The most distinctive feature of this site is a glutamate on an exposed strand: an acid with a tyrosine and a valine beside it and arginines close by. A binder must answer its negative charge while also covering the greasy and aromatic surface around it. The target is a DOMON-like domain-containing protein from Sphingomonadaceae, and the binder is a minibinder of 94 residues. Every structure and every outcome described here comes from a model's prediction, not from an experiment.

Target sequence: METYWLTCHPDTPGKAIKAISAKVSHASADNIGLWFDLHGETAQLVWPQWALPRRADNLWQSTCFEMFIADGAGPGYREFNFSPGGAWAGYGFDSYREGMRDLDFDRVPEVYEATRTPECCSLHARIVALAKREARISLSAVIEERNGTKSYWALAHPPGKPDFHHPTCFAATLPPPSTA

Starting design: MIEEELEKLTKKELELLAKVIKEMIKKGGGKTKEELIKIARDYIENYLENSDLSDEEKFMLGFAVRYRIKYLLAFPGVDLEGVLDLVEKIIKER

Structure prediction before any mutation:
């Protein structure tokens, strides 16, 4: 599994977190795993206690981990959001921020806190998202601190304000399934 | 909704889950939820460390079982023996 390092958007410097890494696995055509590790002063984070999983909108308003998957060669893509508290969301788009719709899932996304220490938090997620081949992806995070500061982390950032939907953010590749 | 969550698992995942629940029943008398989670985590870690699975396979198998344990323990007064019976029934049907 390849390790990706997220970059904090320069206009949203946070204080608590020094580094965020992500790993992606593609074990089978419908089984994508995500692993986010945060390093820093984790007591300063807004990090909700895990509860029963549920779909929820607007998760990006607080601490939230995200993956975007491009839909082939066209402009469409899917967005998956995960809260440490167990909430998740999935959306499809026809093109950049256009045609937004809730995704239907036979098996809903799963998320849980893997590690919580004073120096490290880890969030794991699994998506049952059919991806038969490699795809361009984006990995990102919104980090809220107890003082109300939010920082925006992504593989890459376009000019201007944070924008995780921007095509330049799709700077990594979901490999083809390992068991094909 | 417990049955629905279990039906999402592969046979290998259900088999490990059954072993973990048995360990929790064996060791779990008078334990808090946090102590039960530790029993489960320690069992899973040892099982995976002694396997010949790849790092990716260990991650995915471990994820599936750890998530289900957290899910089950989110319910007050969960009946672990009843859940074990259900898991074993689903295994037998596959």

The glutamate is Glu110 of the target. Near it on the target lie Val111 and Tyr112, then His124, Ala125 and Arg126 on another stretch of strand, with Arg107 in a loop. Trp50, Leu52 and Pro53 form a greasy loop to one side, and Ser25 and His26 lie toward the other.

The starting design, the first working design, meets this surface mostly with its helix 4. There the binder's Arg68 forms a salt bridge with Glu110, Phe63 and Tyr67 cover the strands around it, Tyr71 reaches Leu52 and Pro53, Phe59 sits against Gly33, Trp35 and His124, and Glu56 bonds with Ser178 and the backbone of His26. From helix 1, the binder's Lys8 lies on Arg107.

Against the target, the E5K/Y67Q variant is predicted to perform far worse than the working design. Binder residue Glu5, in helix 1, sits near the target's Glu110, an unfavorable pairing of like charges that lysine could in principle relieve. Tyr67, in helix 4, rests on the target's Trp50, Glu110, Val111 and Tyr112. With both changes, the model finds no reliable placement for the binder. Glutamine has no aromatic ring to cover that surface, which may be the costlier change, though the pair cannot be separated.

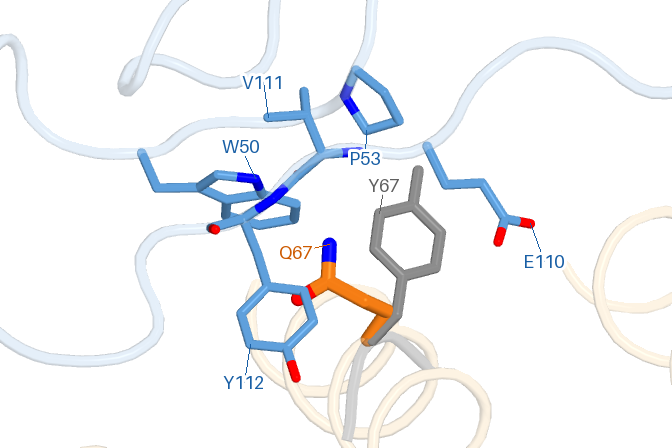
Y67Q laid onto the earlier design's pose, with the old side chain in gray, the new one in orange and target residues Trp50, Pro53, Glu110, Val111 and Tyr112 in blue. Only one of the repeated predictions is pictured each time, with dashes for its possible hydrogen bonds; the text follows the consensus of the predictions, so the two can differ.

Predicted affinity class for F63H/Y67R/A74R: severely compromised. All three binder positions are in helix 4. Phe63 covers the target's Glu110, Tyr112, His124, Ala125 and Arg126, Tyr67 lies beside it, and Ala74 makes only slight contact with Trp50 and Leu52. The variant has no dependable predicted pose. Two aromatic side chains give way to more polar ones, and two arginines are added, so a loss of nonpolar cover is a plausible cause.

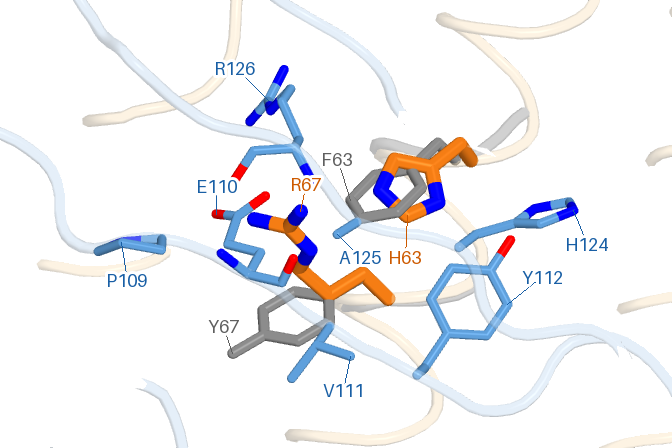
F63H and Y67R laid onto the earlier design's pose, near target residues Pro109, Glu110, Val111, Tyr112, His124, Ala125 and Arg126.

Taken alone, the R68T variant is predicted to bind the target far less tightly than the working design. The binder's Arg68 forms a salt bridge with the target's Glu110, even though the target's Arg107 and Arg126 are close enough to repel it. With threonine, the predicted interface is no longer defined. Threonine carries no charge and cannot form that salt bridge, which probably matters more than the repulsion it removes.

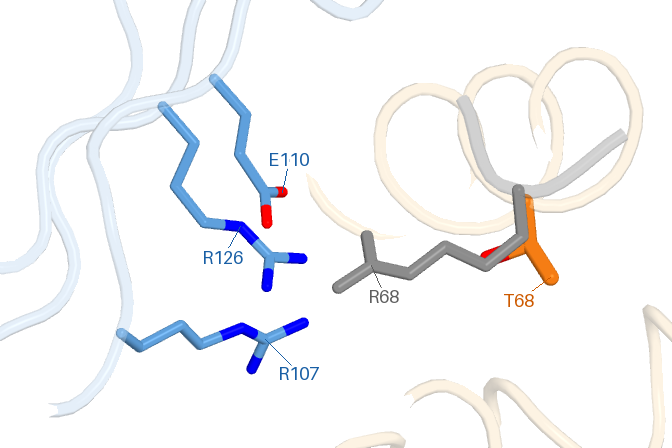
R68T, with target residues Arg107, Glu110 and Arg126.

Predicted affinity for the F63T variant goes down sharply. This single change returns to the binder's Phe63, whose ring lies across the target's Glu110, Tyr112, His124, Ala125 and Arg126. Once threonine takes its place, the model cannot settle the binder on the site. Threonine is smaller and more polar, so it likely gives up much of that nonpolar contact.

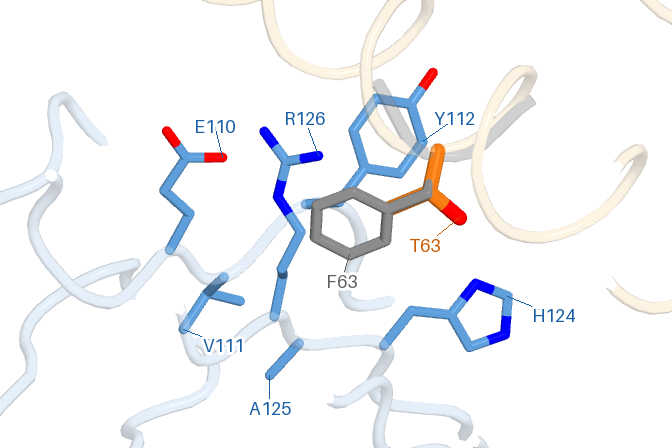
F63T, with target residues Glu110, Val111, Tyr112, His124, Ala125 and Arg126.

Against the target, the L9E/E56Q variant is predicted to perform worse than the working design, though this time the pose holds. The binder's Leu9, in a loop, has little contact with the target's Arg107; Glu9 forms a salt bridge with it, and the binder's Glu13 forms another. Gln56 keeps Glu56's contact with Ser25 and its bond to the backbone of His26, adds contact with Met1, and loses the bond to Ser178. Meanwhile the binder's Phe63 loses Glu110, Ala125 and Arg126 and gains only Trp35. The new salt bridges may not repay that lost contact.

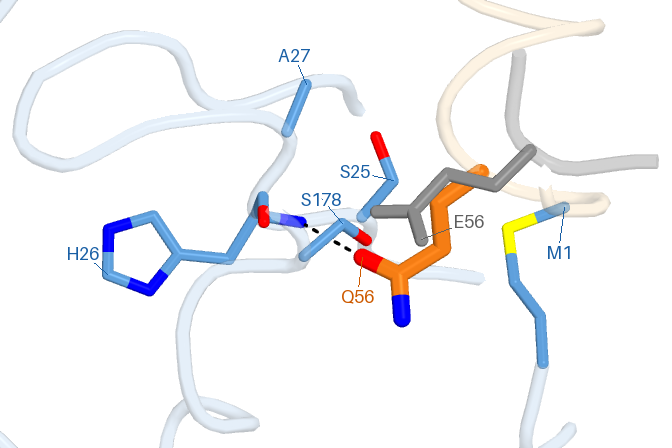
E56Q, with target residues Met1, Ser25, His26, Ala27 and Ser178.

Predicted affinity class for F59L/K70I/F75Y: severely compromised. In the working design, the binder's Phe59 sits against the target's Gly33, Trp35 and His124, Lys70 lies along Trp50 and Tyr112, and Phe75, in the loop after helix 4, touches Leu52. The variant yields no trustworthy pose. Leucine lacks the ring that can stack with aromatic neighbors, one possible cause among three changes.

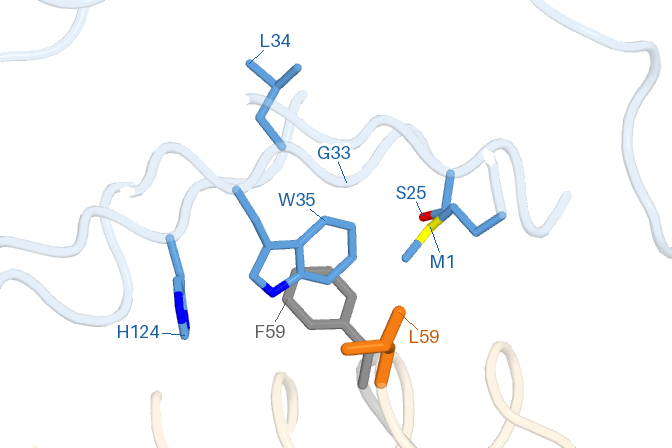
F59L, with target residues Met1, Ser25, Gly33, Leu34, Trp35 and His124.

Taken alone, the Y71R variant is predicted to bind the target far less tightly than the working design. The binder's Tyr71, toward the end of helix 4, covers the target's Leu52 and Pro53. With arginine there, the model offers no settled arrangement. A charged side chain is a poor match for a leucine and a proline, which would rather meet a nonpolar or aromatic surface.

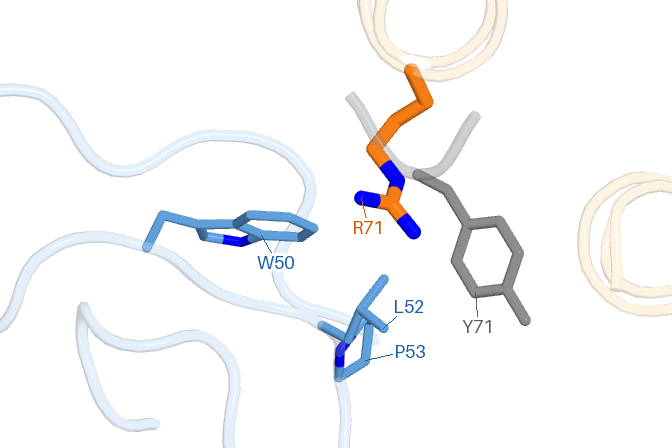
Y71R, with target residues Trp50, Leu52 and Pro53.

Predicted affinity for the K8F/I90L variant goes up. The binder's Lys8 lies against the target's Arg107 and also bonds to it through its own backbone; Phe8 keeps the contact but not the bond. Position 90, in helix 5, has no lasting contact with the target before or after. Elsewhere, the binder's Met60 gains Ser25, while Tyr67 trades Trp50 for Pro53 and Tyr71 loses Pro53. Removing a positive charge that faces an arginine is a likely benefit, though the two changes were made together. Both are carried forward in the working design.

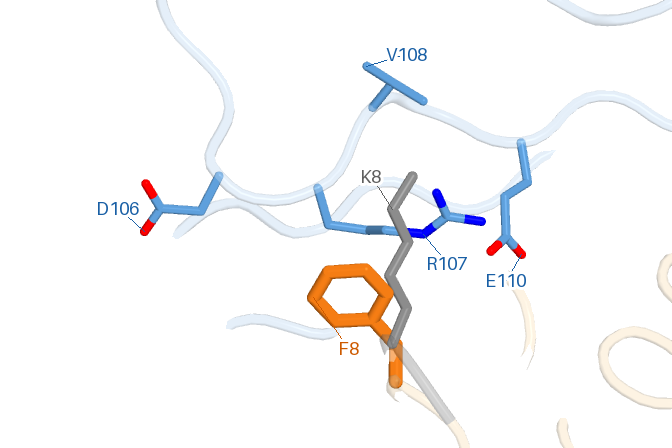
K8F, with target residues Asp106, Arg107, Val108 and Glu110.

Against the target, the F63Q/Y67L variant is predicted to perform far worse than the working design. Here the binder's Phe63 still covers Glu110, Tyr112, His124, Ala125 and Arg126 of the target, and Tyr67 touches Pro53, Glu110, Val111 and Tyr112. The variant leaves the binder without a convincing placement. Both aromatic rings are lost at once, and that shared loss is the simplest explanation.

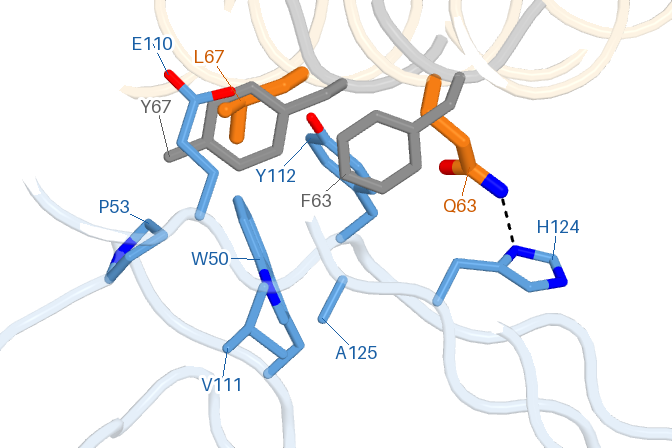
F63Q and Y67L, with target residues Trp50, Pro53, Glu110, Val111, Tyr112, His124 and Ala125.

Predicted affinity class for E56D: improved. The binder's Glu56 touches the target's Ser25 and bonds to the backbone of His26. Asp56 instead touches Met1 and bonds to Ser178. The acid is preserved on a shorter side chain, but contacts are exchanged rather than added, so they do not explain the gain. Asp56 joins the working design.

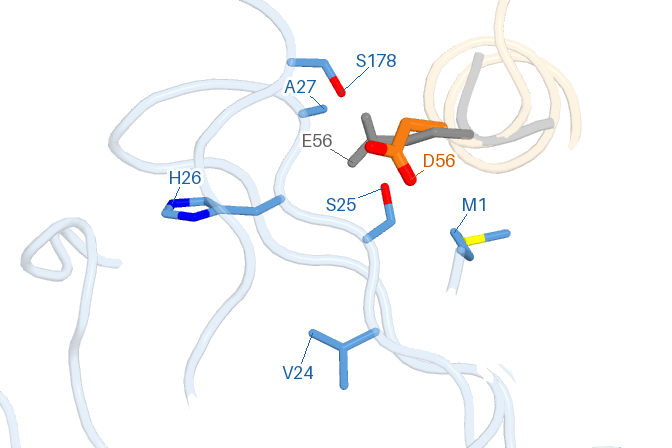
E56D, with target residues Met1, Val24, Ser25, His26, Ala27 and Ser178.

Taken alone, the R66W/R68K variant is predicted to bind the target far less tightly than the working design. The binder's Arg66 lies against the target's Tyr112, and Arg68 holds its salt bridge with Glu110. The variant has no pose the model can stand behind. Lysine keeps the positive charge, so charge alone may not be enough at 68, but the bulky tryptophan at 66 could equally be to blame.

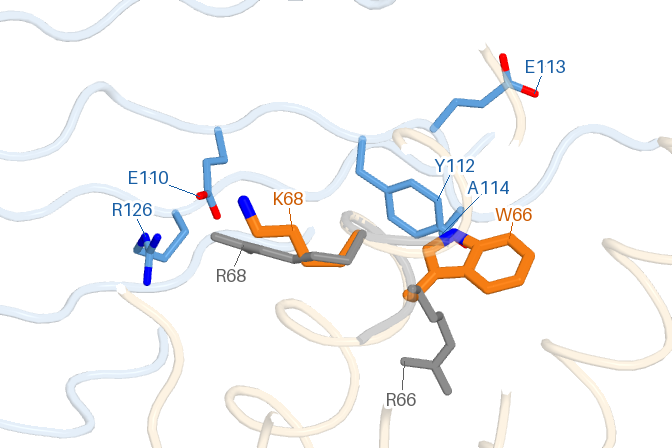
R68K and R66W laid onto the earlier design's pose, with target residues Glu110, Tyr112, Glu113, Ala114 and Arg126.

Predicted affinity for the F63V variant goes down. Valine in the binder keeps the contacts with the target's Tyr112 and His124 but gives up Glu110, Ala125 and Arg126. The binder's Glu13 gains a salt bridge with Arg126, and Glu5 no longer crowds Glu110. Those electrostatic gains seem not to offset the smaller nonpolar surface at 63.

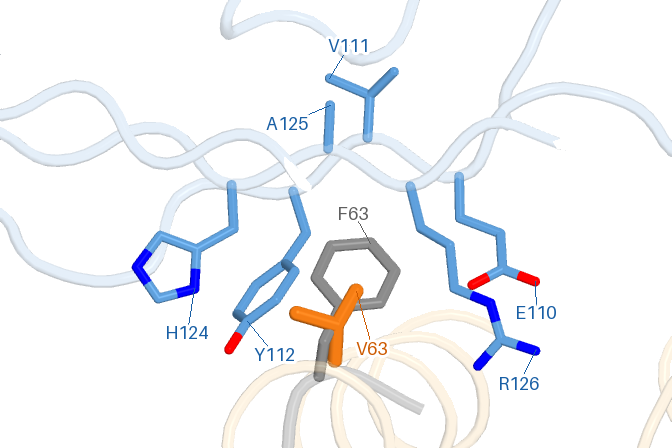
F63V, with target residues Glu110, Val111, Tyr112, His124, Ala125 and Arg126.

Against the target, the R66N/Y67F variant is predicted to perform better than the working design. Asn66 in the binder still touches the target's Tyr112, as Arg66 did. Tyr67 has been touching Glu110 and Val111; Phe67 touches both and also Pro53 and Tyr112. The binder's Phe59 loses Ser25. A ring without a hydroxyl is more nonpolar and may suit the proline and tyrosine better, though the effect of Asn66 is not isolated. The working design now carries both changes.

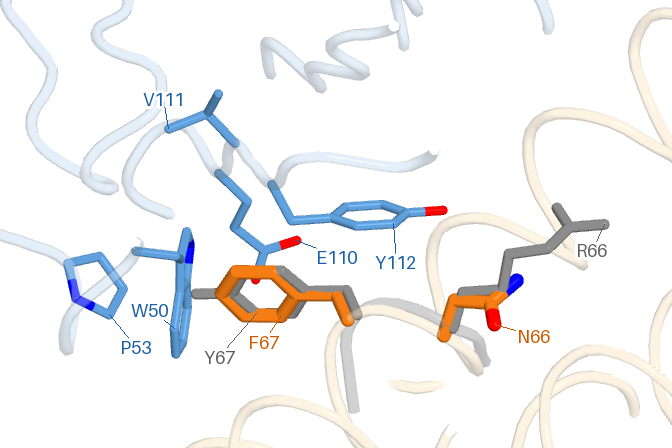
Y67F and R66N, with target residues Trp50, Pro53, Glu110, Val111 and Tyr112.

Predicted affinity class for F8Y/M60E: compromised. Tyr8 in the binder rests on the target's Arg107 just as Phe8 did. Met60 touches Arg126; Glu60 instead touches Ala27 and bonds to Asn31. The binder's Asp56 also loses its bond to Ser25. One new polar bond may not make up for the contacts given away.

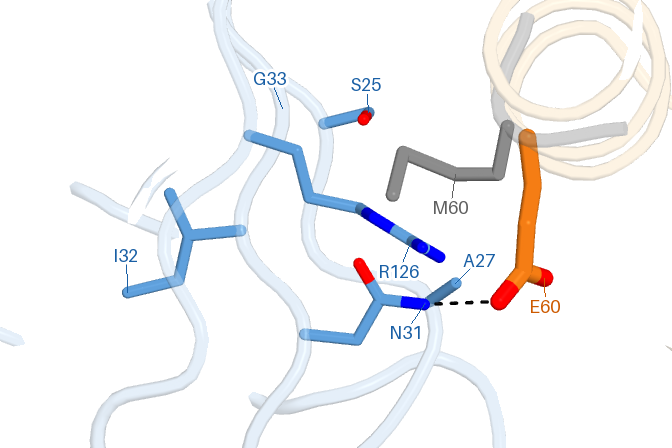
M60E, with target residues Ser25, Ala27, Asn31, Ile32, Gly33 and Arg126.

Taken alone, the D56K/F59L/R68M variant is predicted to bind the target far less tightly than the working design. The binder's Asp56 bonds to the target's Ser25 and Ser178, Phe59 covers Gly33, Trp35 and His124, and Arg68 pairs with Glu110. With all three replaced, no pose is reliable. Uncharged methionine cannot form the salt bridge at 68, a sufficient suspect, although the other two changes may contribute.

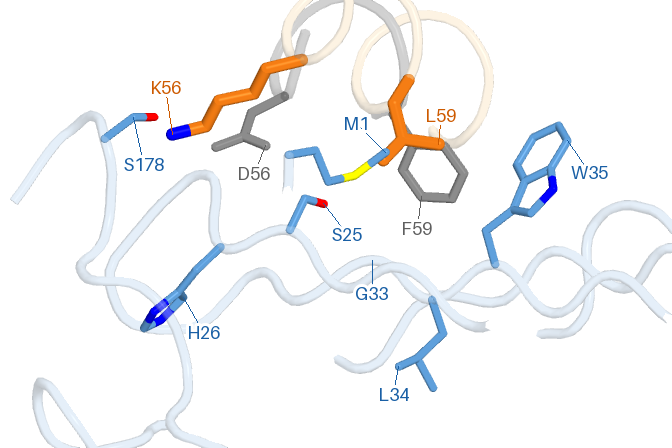
F59L and D56K, with target residues Met1, Ser25, His26, Gly33, Leu34, Trp35 and Ser178.

Predicted affinity for the F8Y/M60E/F63V variant goes up. It adds F63V to a pair already seen. Now the binder's Tyr8 bonds to the backbone of the target's Asp106, and its own backbone bonds to Arg107. Glu60 bonds to Ser25 and to the backbone of His26 and Ala27, and also touches Arg126. Val63 keeps only Tyr112 and Arg126, Glu13 pairs with Arg126, and Asp56 exchanges its serine bonds for one to the backbone of His26. This richer polar network may outweigh the lost ring. Valine, unfavorable by itself in an earlier background, is favorable here, so its value depends on its neighbors. All three changes enter the working design.

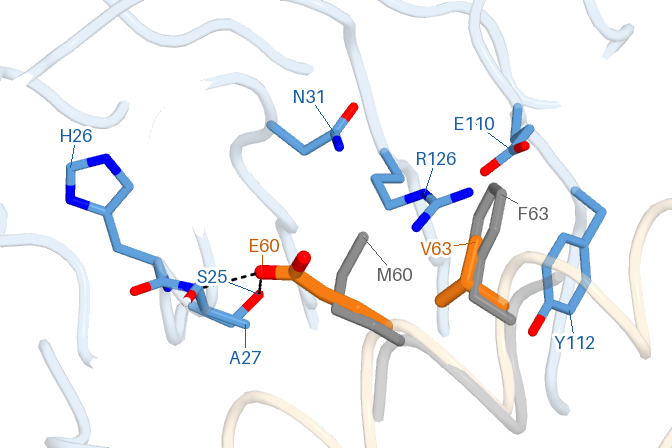
M60E and F63V, with target residues Ser25, His26, Ala27, Asn31, Glu110, Tyr112 and Arg126.

Against the target, the D55E/E60M/V63I variant is predicted to perform far worse than the working design, despite a defined pose. The binder's Glu55 gains contact with the target's Met1 and a salt bridge with Lys23, and Ile63 adds His124 to Val63's contacts. Met60 touches Ala27, Asn31, Gly33 and Arg126 but, being nonpolar, cannot make Glu60's hydrogen bonds. Asp56 also loses Ser25 and His26. The lost polar network is the likeliest reason, though three changes are mixed.

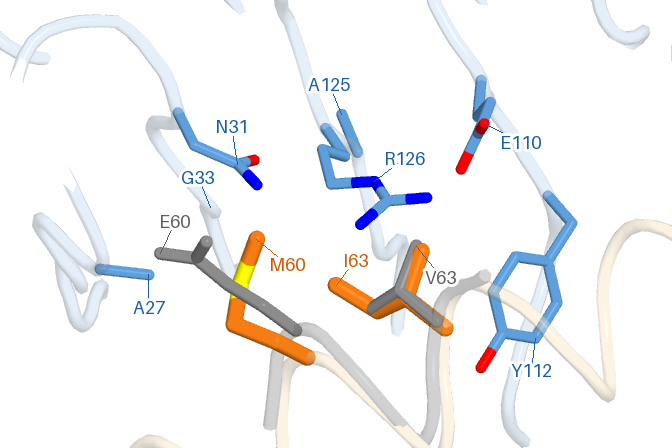
E60M and V63I, with target residues Ala27, Asn31, Gly33, Glu110, Tyr112, Ala125 and Arg126.

Predicted affinity class for D56S/E57S/A64I: severely compromised. The binder's Asp56 touches the target's Ser25, His26 and Ala27 and bonds to the backbone of His26. Glu57 only grazes Ala27 and Thr179, and Ala64 only grazes Glu110 and Arg126. The variant gives no usable pose. Serine removes the negative charge at 56 and 57, but larger isoleucine at 64 could also be responsible.

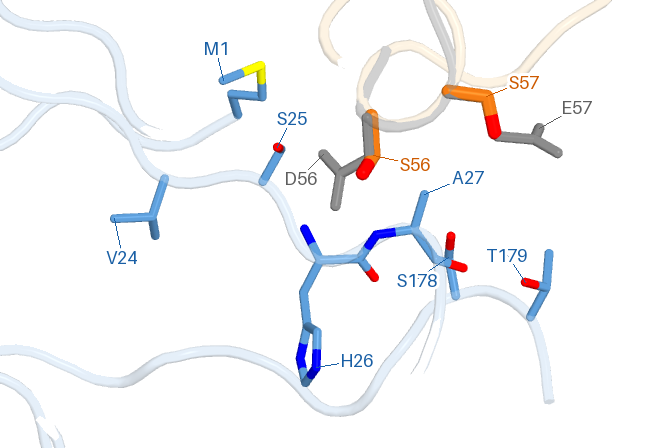
D56S and E57S laid onto the earlier design's pose, with target residues Met1, Val24, Ser25, His26, Ala27, Ser178 and Thr179.

The overall best is therefore the F8Y/M60E/F63V variant, predicted to bind far more tightly than the starting design. Relative to that start it carries K8Y, E56D, M60E, F63V, R66N, Y67F and I90L.

Final design: MIEEELEYLTKKELELLAKVIKEMIKKGGGKTKEELIKIARDYIENYLENSDLSDDEKFELGVAVNFRIKYLLAFPGVDLEGVLDLVEKLIKER

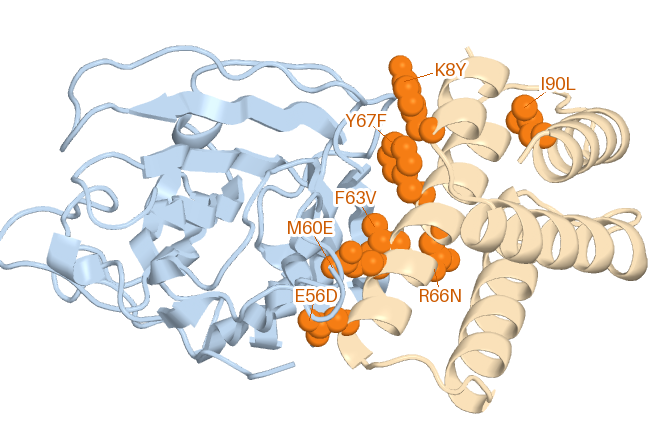
The whole final complex, with the target in pale blue, the binder in pale orange and the side chains that differ from the start as orange spheres.

The predictions favor a binder whose helix 4 combines one firm charge pair with aromatic cover and an acidic edge. Position 68 wants arginine opposite the target's Glu110: threonine alone fares far worse, as do the sets containing lysine or methionine. Position 67 wants an aromatic ring, with phenylalanine apparently preferred to tyrosine, and position 71 wants tyrosine over Leu52 and Pro53, not a charge. Phenylalanine at 59 is the safer choice against Trp35 and His124, since both sets with leucine there do poorly. Position 63 needs a nonpolar side chain, and the best one depends on context: phenylalanine in the earlier background, valine beside Tyr8 and Glu60. Near Ser25 and His26, aspartate at 56 is favored over glutamate, and glutamate at 60 pays off only in the company of Val63. At position 8, an aromatic side chain looks better than lysine against Arg107, though that change was never tested alone. What to avoid is polar or charged replacement of the central aromatics, loss of the arginine at 68, and judging a change at 60 or 63 without regard to the other.